# Side-chain changes in a nanobody against a dihydrolipoamide acyltransferase

The target is the dihydrolipoamide acyltransferase component of the branched-chain alpha-keto acid dehydrogenase complex from Propionibacteriales.

Target sequence: MSTLHTTTIGDGPARVVFLHGLFGQGKNFTAVARAISDLATSTLVDLPNHGRSPWTEDHTYPALAASVAELLRELDAPVCLVGHSMGGKVAMRTALDFPELVERLMVVDISPAVGLGSNFGPFFDALCGLDLAALSSRFEADELLRDGIPSDTVRGFLMQNLRHEMGPDGHRHWRWQMNLDVLRRELDGGIADWPVTDAIYDGPVLWVAGETSPYVREDAAPTMRALFPKYVQVTVKGAGHWVHSEQPGPFITVLRHFLTI

Starting nanobody, numbered sequentially: QVQLQESGGGVVGPGGSLRLACAFSGRTFSSFIMAWFRQTPGEERDFVAAIAWSDGSTSYGDFVEGRFTITRDNAKNTVNLQMNFLKPEDTADYYCAATEMLGIGGGYQYWGQGTQVTVSS

Modelled complex:
């Protein structure tokens, strides 16, 4: 029985499962899921070590894919699996290792390649350095994190993981909802990695690249073709890495079309 | 505070080459994406090229057709655009830009003032 936290939106006949990226949560896809609710019943997943899902020690793509597969077997699989960034790598690995569970795959702005983990080291330095026991307010946390995380939008996104919750002592305490210790340890390990595989996923695959993002790498195309021989790629004009947030209209249009093929 | 300054623009004949540079200063993170955009009068800004600061991954606009190369220089804190086989339609103001990878819905957060490239017969 899967222990992953999920939220279900919509009641359409297609079954869609959304996998978020590093520091994210299933709720990051709420607006997209609502926009397709006439076509699909969507499951928004909190991946291991994120959101309300369990904390685990093994944060490798094969292990993450196995956790997702356990969930998919409890749903009316096969499903349309949609993954962004780290969640895109999890989605790819799920389709490769458990192809019978995945009817079609959408990968948003990431390549099946080593990389991206070390980008986040400084964010972990800032987050881990925050003294939660001394923290008096969310506003104070925002101020204290500004030097390490100067972008307001990035800091706001990361602070979605900061919770003020009742402890066993009857008092509220600040905590990070995500497993910073494991995720930091795995930055240059499991998260950055792409373990080699000879598997092939023969189902439909749509790669969605942001026009201004370098993360669907041209030099990864031979690997993408070898692993996913039926993939097709679209590039969304005006979008960077967060395609579904930056260009939601075009993204939703592409997703709706993908669900009907 | 992140500041971006372009240089290297100028006038060149068709088929010529130019090298644009973007010097950046202030606080930067390995999670930055650095990019070049261009704009002609009365038109929307076009994406030219991007590079991830951390691992050097690159992307190019369709019109580039292999003619331009974006590179980074960690020692000099610069991002460069080598432009070869220039055409009159490449005439534009070229802007350097930067953003954080985790920025949601923001597009590029930081912009330079631009440098003019003119390709004239």
């Amino acid at each position: 029985m899967s222990t992953l936290h999920t939220t279900t939106i919509g009641d359409g006949p297609a079954r869609v499962v959304f996998l978020h990226g590093l520091f994210g949560q299933g709720k990051n896809f709420t607006a997209v899921a609502r926009a397709i609710s006439d076509l699909a019943t969507s499951t928004l997943v909190d991946l291991p070590n994120h959101g309300r899902s369990p904390w685990t020690e093994d944060h490798t793509y094969p292990a993450l894919a196995a956790s997702v597969a356990e969930l998919l077997r409890e749903l009316d699989a096969p499903v349309c699996l949609v993954g962004h960034s780290m969640g895109g790598k999890v989605a790819m690995r799920t389709a490769l290792d458990f192809p019978e569970l995945v009817e079609r795959l959408m990968v948003v702005d990431i390549s099946p390649a080593v990389g991206l983990g070390s980008n986040f080291g400084p964010f972990f330095d800032a987050l881990c350095g925050l003294d939660l026991a001394a923290l008096s307010s969310r506003f104070e946390a925002d101020e204290l994190l500004r030097d390490g995380i100067p972008s307001d939008t990035v800091r706001g996104f990361l602070m979605q993981n900061l919770r003020h919750e009742m402890g066993p002592d009857g008092h509220r305490h600040w905590r990070w909802q995500m497993n910073l210790d494991v995720l930091r340890r795995e930055l240059d390990g499991g998260i950055a990695d792409w373990p080699v595989t000879d598997a092939i996923y023969d189902g439909p695959v749509l790669w969605v690249a942001g026009e201004t993002s370098p993360y669907v790498r041209e030099d990864a195309a031979p690997t993408m073709r070898a692993l996913f021989p039926k993939y097709v790629q679209v590039t969304v004009k005006g979008a960077g890495h967060w395609v579904h947030s930056e260009q939601p209209g075009p993204f939703i249009t592409v997703l709706r079309h993908f669900l009907t093929i | 505070q992140v500041q971006l300054q372009e240089s290297g623009g100028g006038v060149v004949g068709p088929g010529g080459s130019l090298r644009l540079a973007c010097a950046f200063s202030g606080r930067t993170f390995s999670s930055f994406i650095m990019a070049w955009f261009r704009q002609t009068p009365g038109e929307e800004r076009d994406f030219v090229a991007a590079i991830a600061w951390s691992d050097g991954s690159t992307s190019y606009g369709d019109f580039v057709e292999g003619r331009f190369t974006i590179t980074r220089d960690n020692a000099k804190n610069t991002v460069n655009l080598q432009m070869n086989f220039l055409k009159p339609e490449d005439t534009a103001d070229y802007y350097c830009a930067a953003t954080e990878m985790l920025g949601i819905g923001g597009g590029y957060q930081y912009w330079g003032q631009g440098t003019q490239v003119t390709v004239s017969s």

All structures and effects described here are computational predictions, and none has been tested by experiment.

## The loops facing target residues 147–154 and 210–215

Round 1 applies F29L/G105D to the starting nanobody, the first template, and the predicted effect is neutral. In CDR1, L29 gives up a marginal contact with target P150, while D105 in CDR3 rests against target T153, where the glycine only grazed target E246. Neither change is kept.

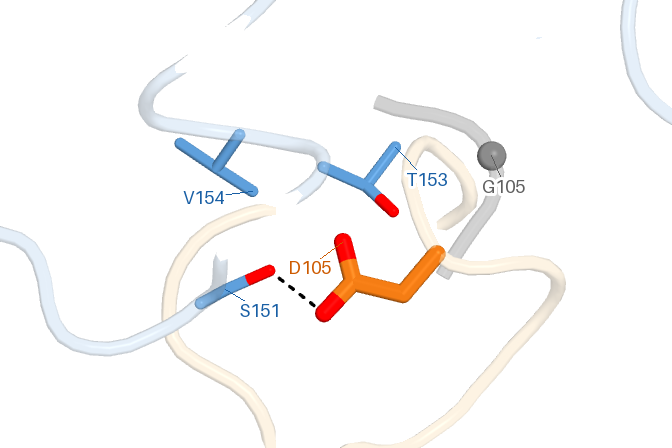
G105D near target S151, T153 and V154, with the old binder superposed on the new pose; old side chains are gray, new ones orange and target residues blue. The close-ups each come from a single predicted structure, whose polar contacts are dashed; the discussion ignores those that don't recur across predictions.

In round 2, the CDR2 change S59D is predicted to impair binding severely. The serine lies against target P214, whereas the variant cannot be placed reliably on the target. A carboxylate may be poorly accommodated so near target E211 and the surrounding backbone carbonyls.

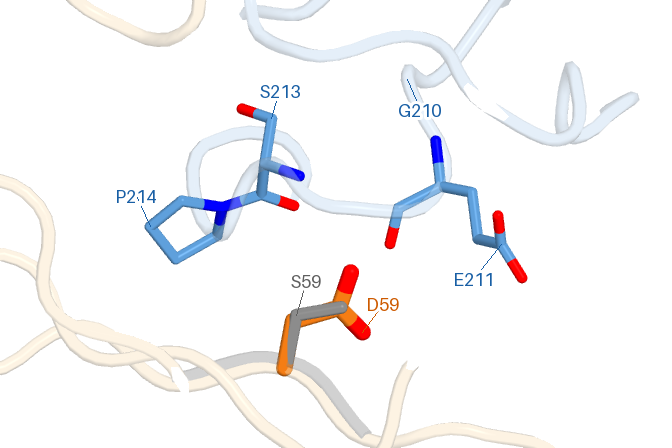
S59D superposed on the template's pose, near target G210, E211, S213 and P214.

Round 3 tests R27S/E100D, with a positive predicted effect. In CDR1, S27 loses the arginine's contact with target P150 and its hydrogen bond to the target D147 backbone. In CDR3, the shorter D100 still touches target V154, and neighbouring M101 trades packing against target Y215 for a backbone hydrogen bond to it, while also reaching target N119. The shorter acid may let the loop settle differently, but neither change can be credited alone. This variant becomes the template.

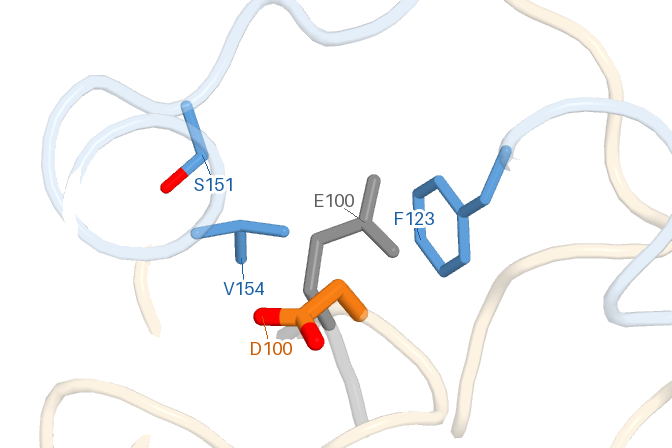
E100D with target F123, S151 and V154.

For I33Y/S54M, in round 4, the predicted effect is strongly negative. In the template, I33 of CDR1 sits against target P214 and Y215, and S54 of CDR2 touches target L116 and hydrogen-bonds to target N119. Both replacements are larger, so crowding is plausible, although there is no dependable pose to inspect.

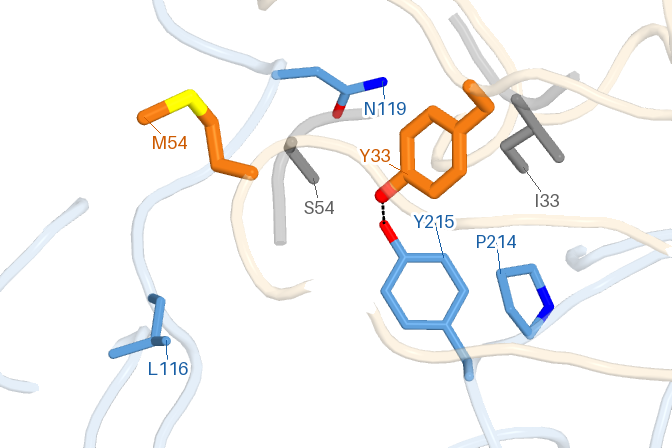
I33Y/S54M with target L116, N119, P214 and Y215.

## CDR3, the aromatic patch and its margins

Round 5 introduces I104P, which is predicted to impair binding. The CDR3 isoleucine spans target T153, V154, F157 and W242, but proline reaches only the aromatic pair. Binder M101 also loses its hydrogen bond to target Y215, suggesting that proline disturbs the loop as well as covering less surface.

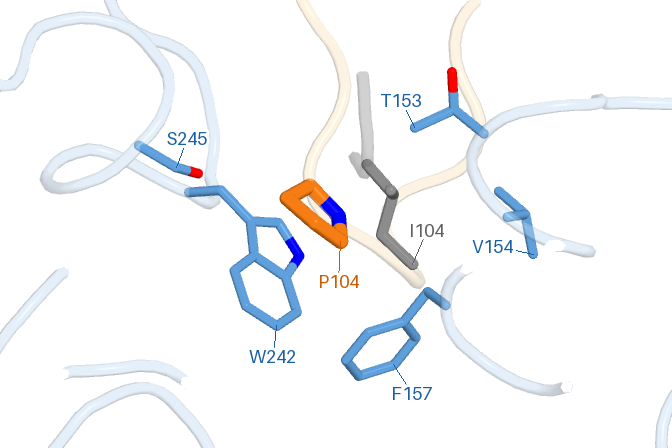
I104P with target T153, V154, F157 and W242.

D100M/M101H, in round 6, has a negative predicted effect. Binder position 100 shifts from target V154 to F123 and P150. H101 keeps the contacts with target N119 and F120, and both touches and hydrogen-bonds to target Y215. The cost could lie in removing the acid or in placing a polar ring on a largely nonpolar surface.

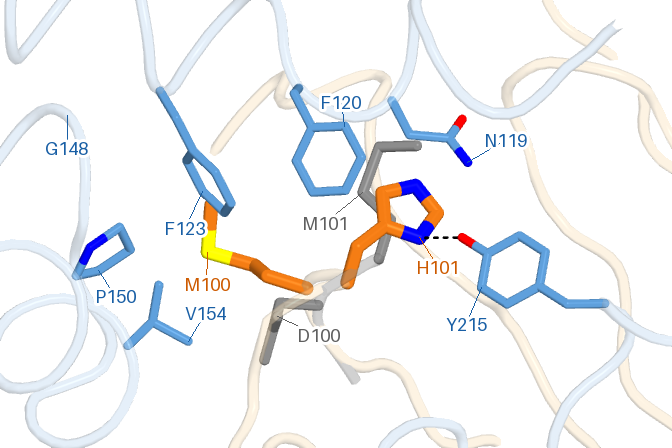
D100M/M101H with target N119, F120, F123, P150, V154 and Y215.

Round 7 combines S54R/Y108R and is predicted to impair binding greatly. The template's S54 hydrogen-bonds to target N119, and its Y108, in CDR3, to the target T212 backbone. No reliable pose emerges with the arginines, so a poor fit of long, charged side chains at either site remains conjecture.

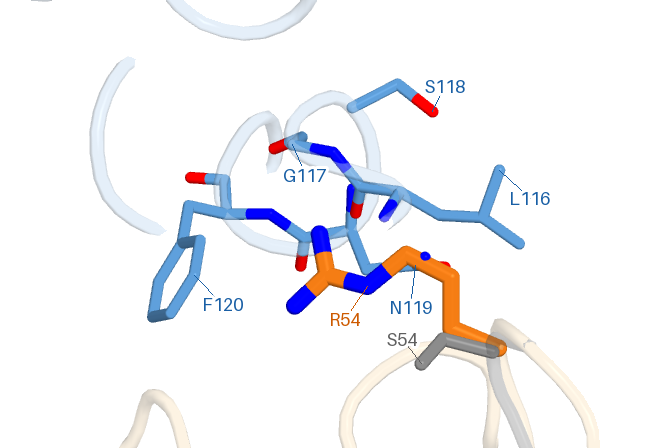
S54R superposed on the template's pose, near target L116, N119 and F120.

With S57T/D100N in round 8, the predicted effect is negative. T57 in CDR2 keeps the contact with target R217 and adds target P214, while N100 leaves target V154 and only brushes target F123. Together with round 6, this hints that the charge at binder position 100 matters, though each round includes a second change.

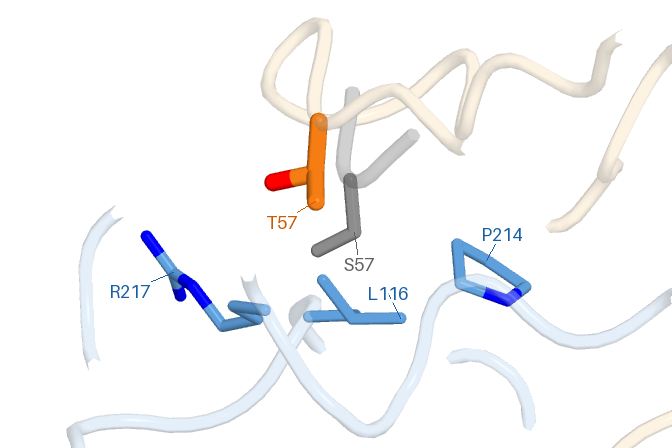
S57T with target L116, P214 and R217.

In round 9, S54V/L102F is predicted to impair binding. V54 still touches target N119 but loses the hydrogen bond to it and the contact with target L116. In CDR3, F102 preserves the leucine's contacts with target F23, F120 and F123 and its backbone bond to target W242, and adds target V154. The missing hydroxyl or the bulkier ring could be responsible.

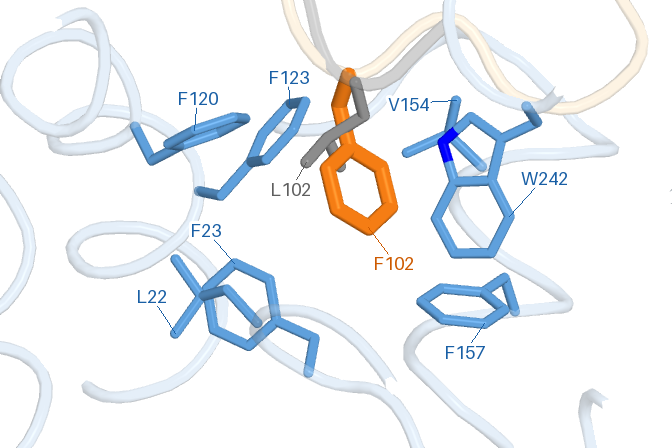
L102F with target F23, F120, F123, V154 and W242.

Round 10 places G106P in CDR3, and the predicted effect is strongly negative. Proline presses against target E246, which glycine scarcely reaches, while binder S54 loses its hydrogen bond to target N119 and binder M101 its contact with that residue. These distant losses suggest that the loop needs a backbone shape that proline cannot adopt.

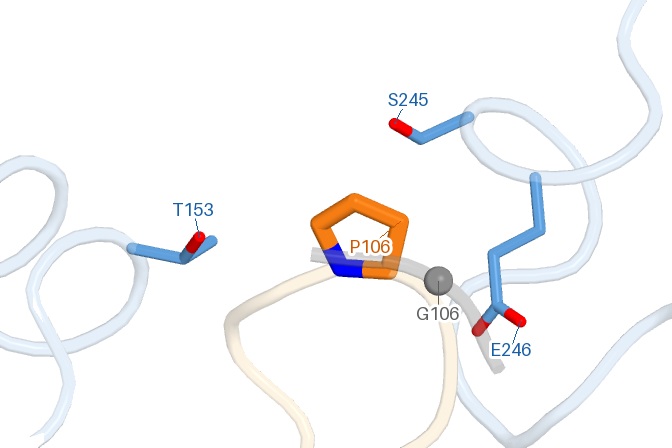
G106P with target T153, S245 and E246.

F32Y/I104T, in round 11, is predicted to impair binding. Position 32 in CDR1 makes no lasting target contact with either ring. T104 retains target F157 and W242 but loses T153 and V154, as proline did. A smaller, more polar residue probably fills this site less well, although an indirect effect of Y32 cannot be excluded.

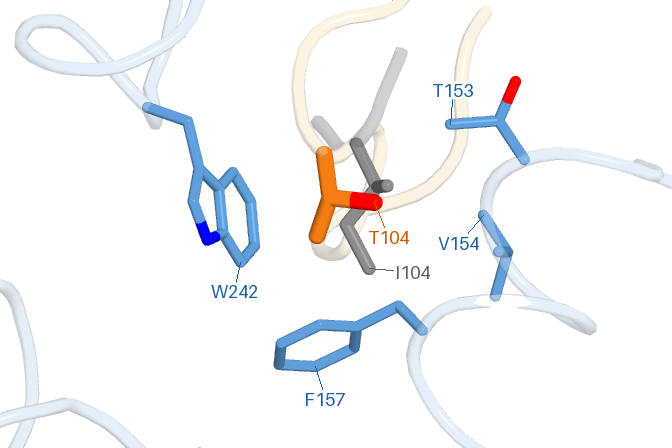
I104T with target T153, V154, F157 and W242.

Round 12 introduces M101I, which is predicted to improve binding. Isoleucine keeps the contacts with target N119 and F120 and the backbone hydrogen bond to target Y215, and also reaches target F123. Its compact, branched hydrocarbon may fit these phenylalanines better than flexible methionine does. M101I joins R27S/E100D in the template.

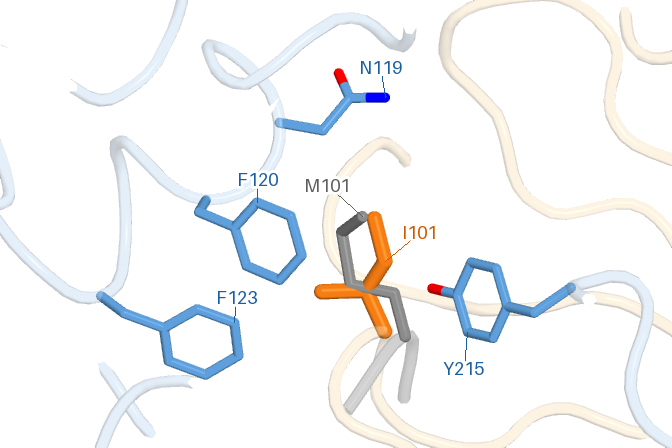
M101I with target N119, F120, F123 and Y215.

The predicted effect of G106Y/Y108P, in round 13, is negative. Y106 lies against target E246, but P108 loses the tyrosine's hydrogen bond to the target T212 backbone, and binder Q109 loses its bond to target S151. The added packing may be too little to offset these polar losses.

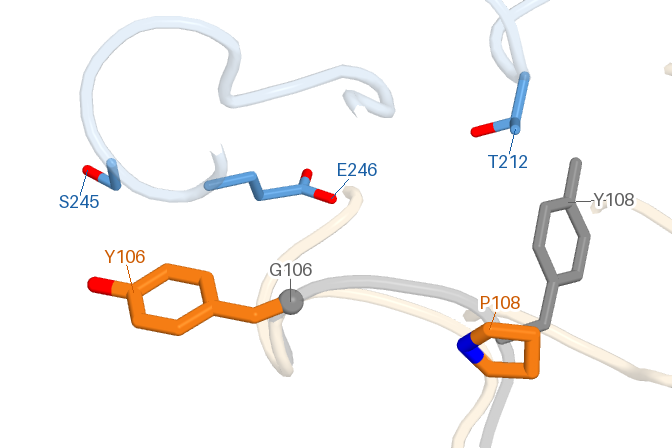
G106Y/Y108P with target T212, S245 and E246.

## CDR1 and CDR2 alongside CDR3

Round 14 pairs S31T/I104P, with a strongly negative predicted effect. In CDR1, T31 meets target F120, where serine only skimmed target N119, P122 and F123. P104 loses target T153, and binder I101 no longer packs against target N119, F120 or F123. Threonine may compete with I101 for this surface, compounding the cost of proline.

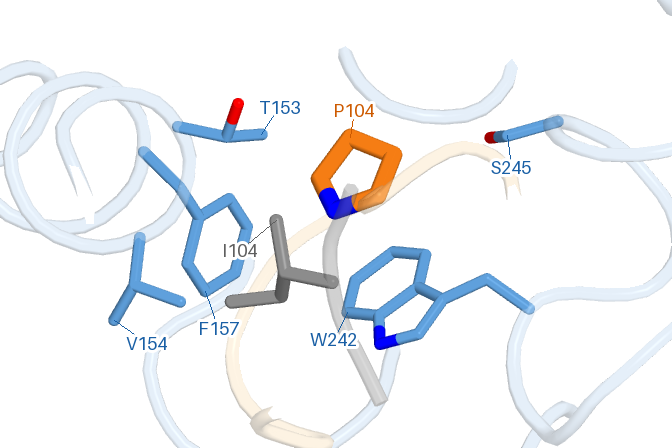
I104P with target T153, V154, F157, W242 and S245.

In round 15, S57D is predicted to improve binding. The CDR2 serine already touches target R217, and aspartate adds a salt bridge to it, the likely source of the gain. Nearby, binder W53 gains contact with target Y215, while binder S59 stops packing against target P214. The template takes on S57D.

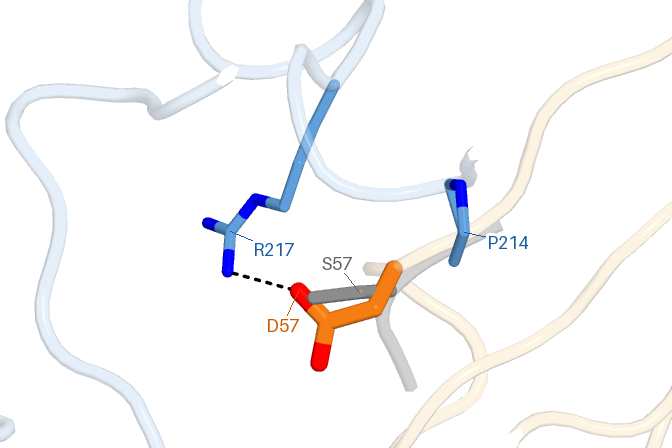
S57D with target P214 and R217.

Round 16 applies S31T/I104P to this new template, where it is predicted to impair binding severely. T31 keeps target F123 but exchanges P122 for N119 and F120, and P104 loses target T153 and V154. Binder I101 parts from target N119, and binder W53 from target L116 and Y215. The presence of D57 apparently does not compensate.

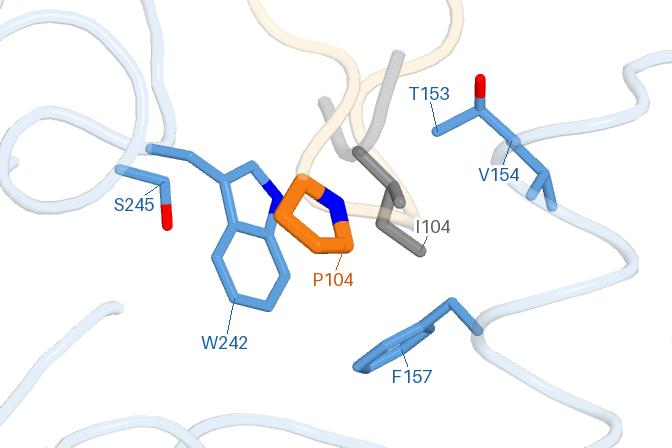
I104P beside target T153, V154, F157 and W242.

## The interface as a whole

The best design carries R27S/S57D/E100D/M101I and is predicted to bind far better than the starting nanobody, with a confidently modelled interface.

Final sequence: QVQLQESGGGVVGPGGSLRLACAFSGSTFSSFIMAWFRQTPGEERDFVAAIAWSDGDTSYGDFVEGRFTITRDNAKNTVNLQMNFLKPEDTADYYCAATDILGIGGGYQYWGQGTQVTVSS

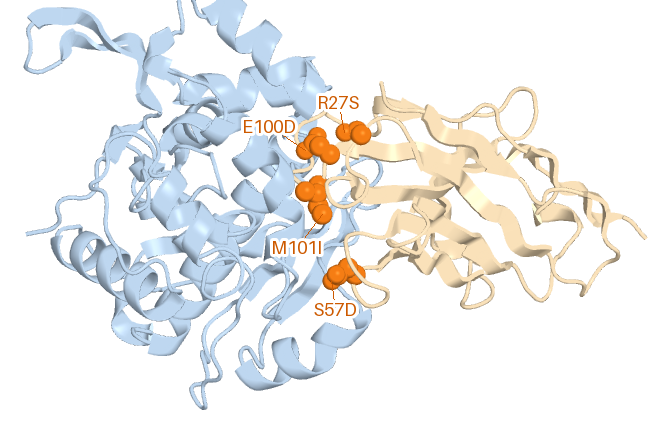
The final complex, with the target pale blue, the binder pale orange and side chains that differ from the start as orange spheres.

The predictions favor an aliphatic CDR3 centre against the target's aromatic residues: binder I101 and L102 on target F120 and F123, with L102 also reaching target F23, and binder I104 spanning target T153, V154, F157 and W242. At the edge, they favor aspartate at binder position 57, opposite target R217. Aspartate also seems preferred at binder position 100, though it is never tested alone. Binder I33 and W53 add packing around target Y215, while binder S59, Y108 and Q109 supply hydrogen bonds to target S213, T212 and S151, respectively.

The clearest things to avoid in the binder are proline at 104 or 106 and aspartate at 59. Evidence from paired changes argues more tentatively against enlarging S31, I33 or S54, placing polar side chains at 101 or 104, and replacing Y108.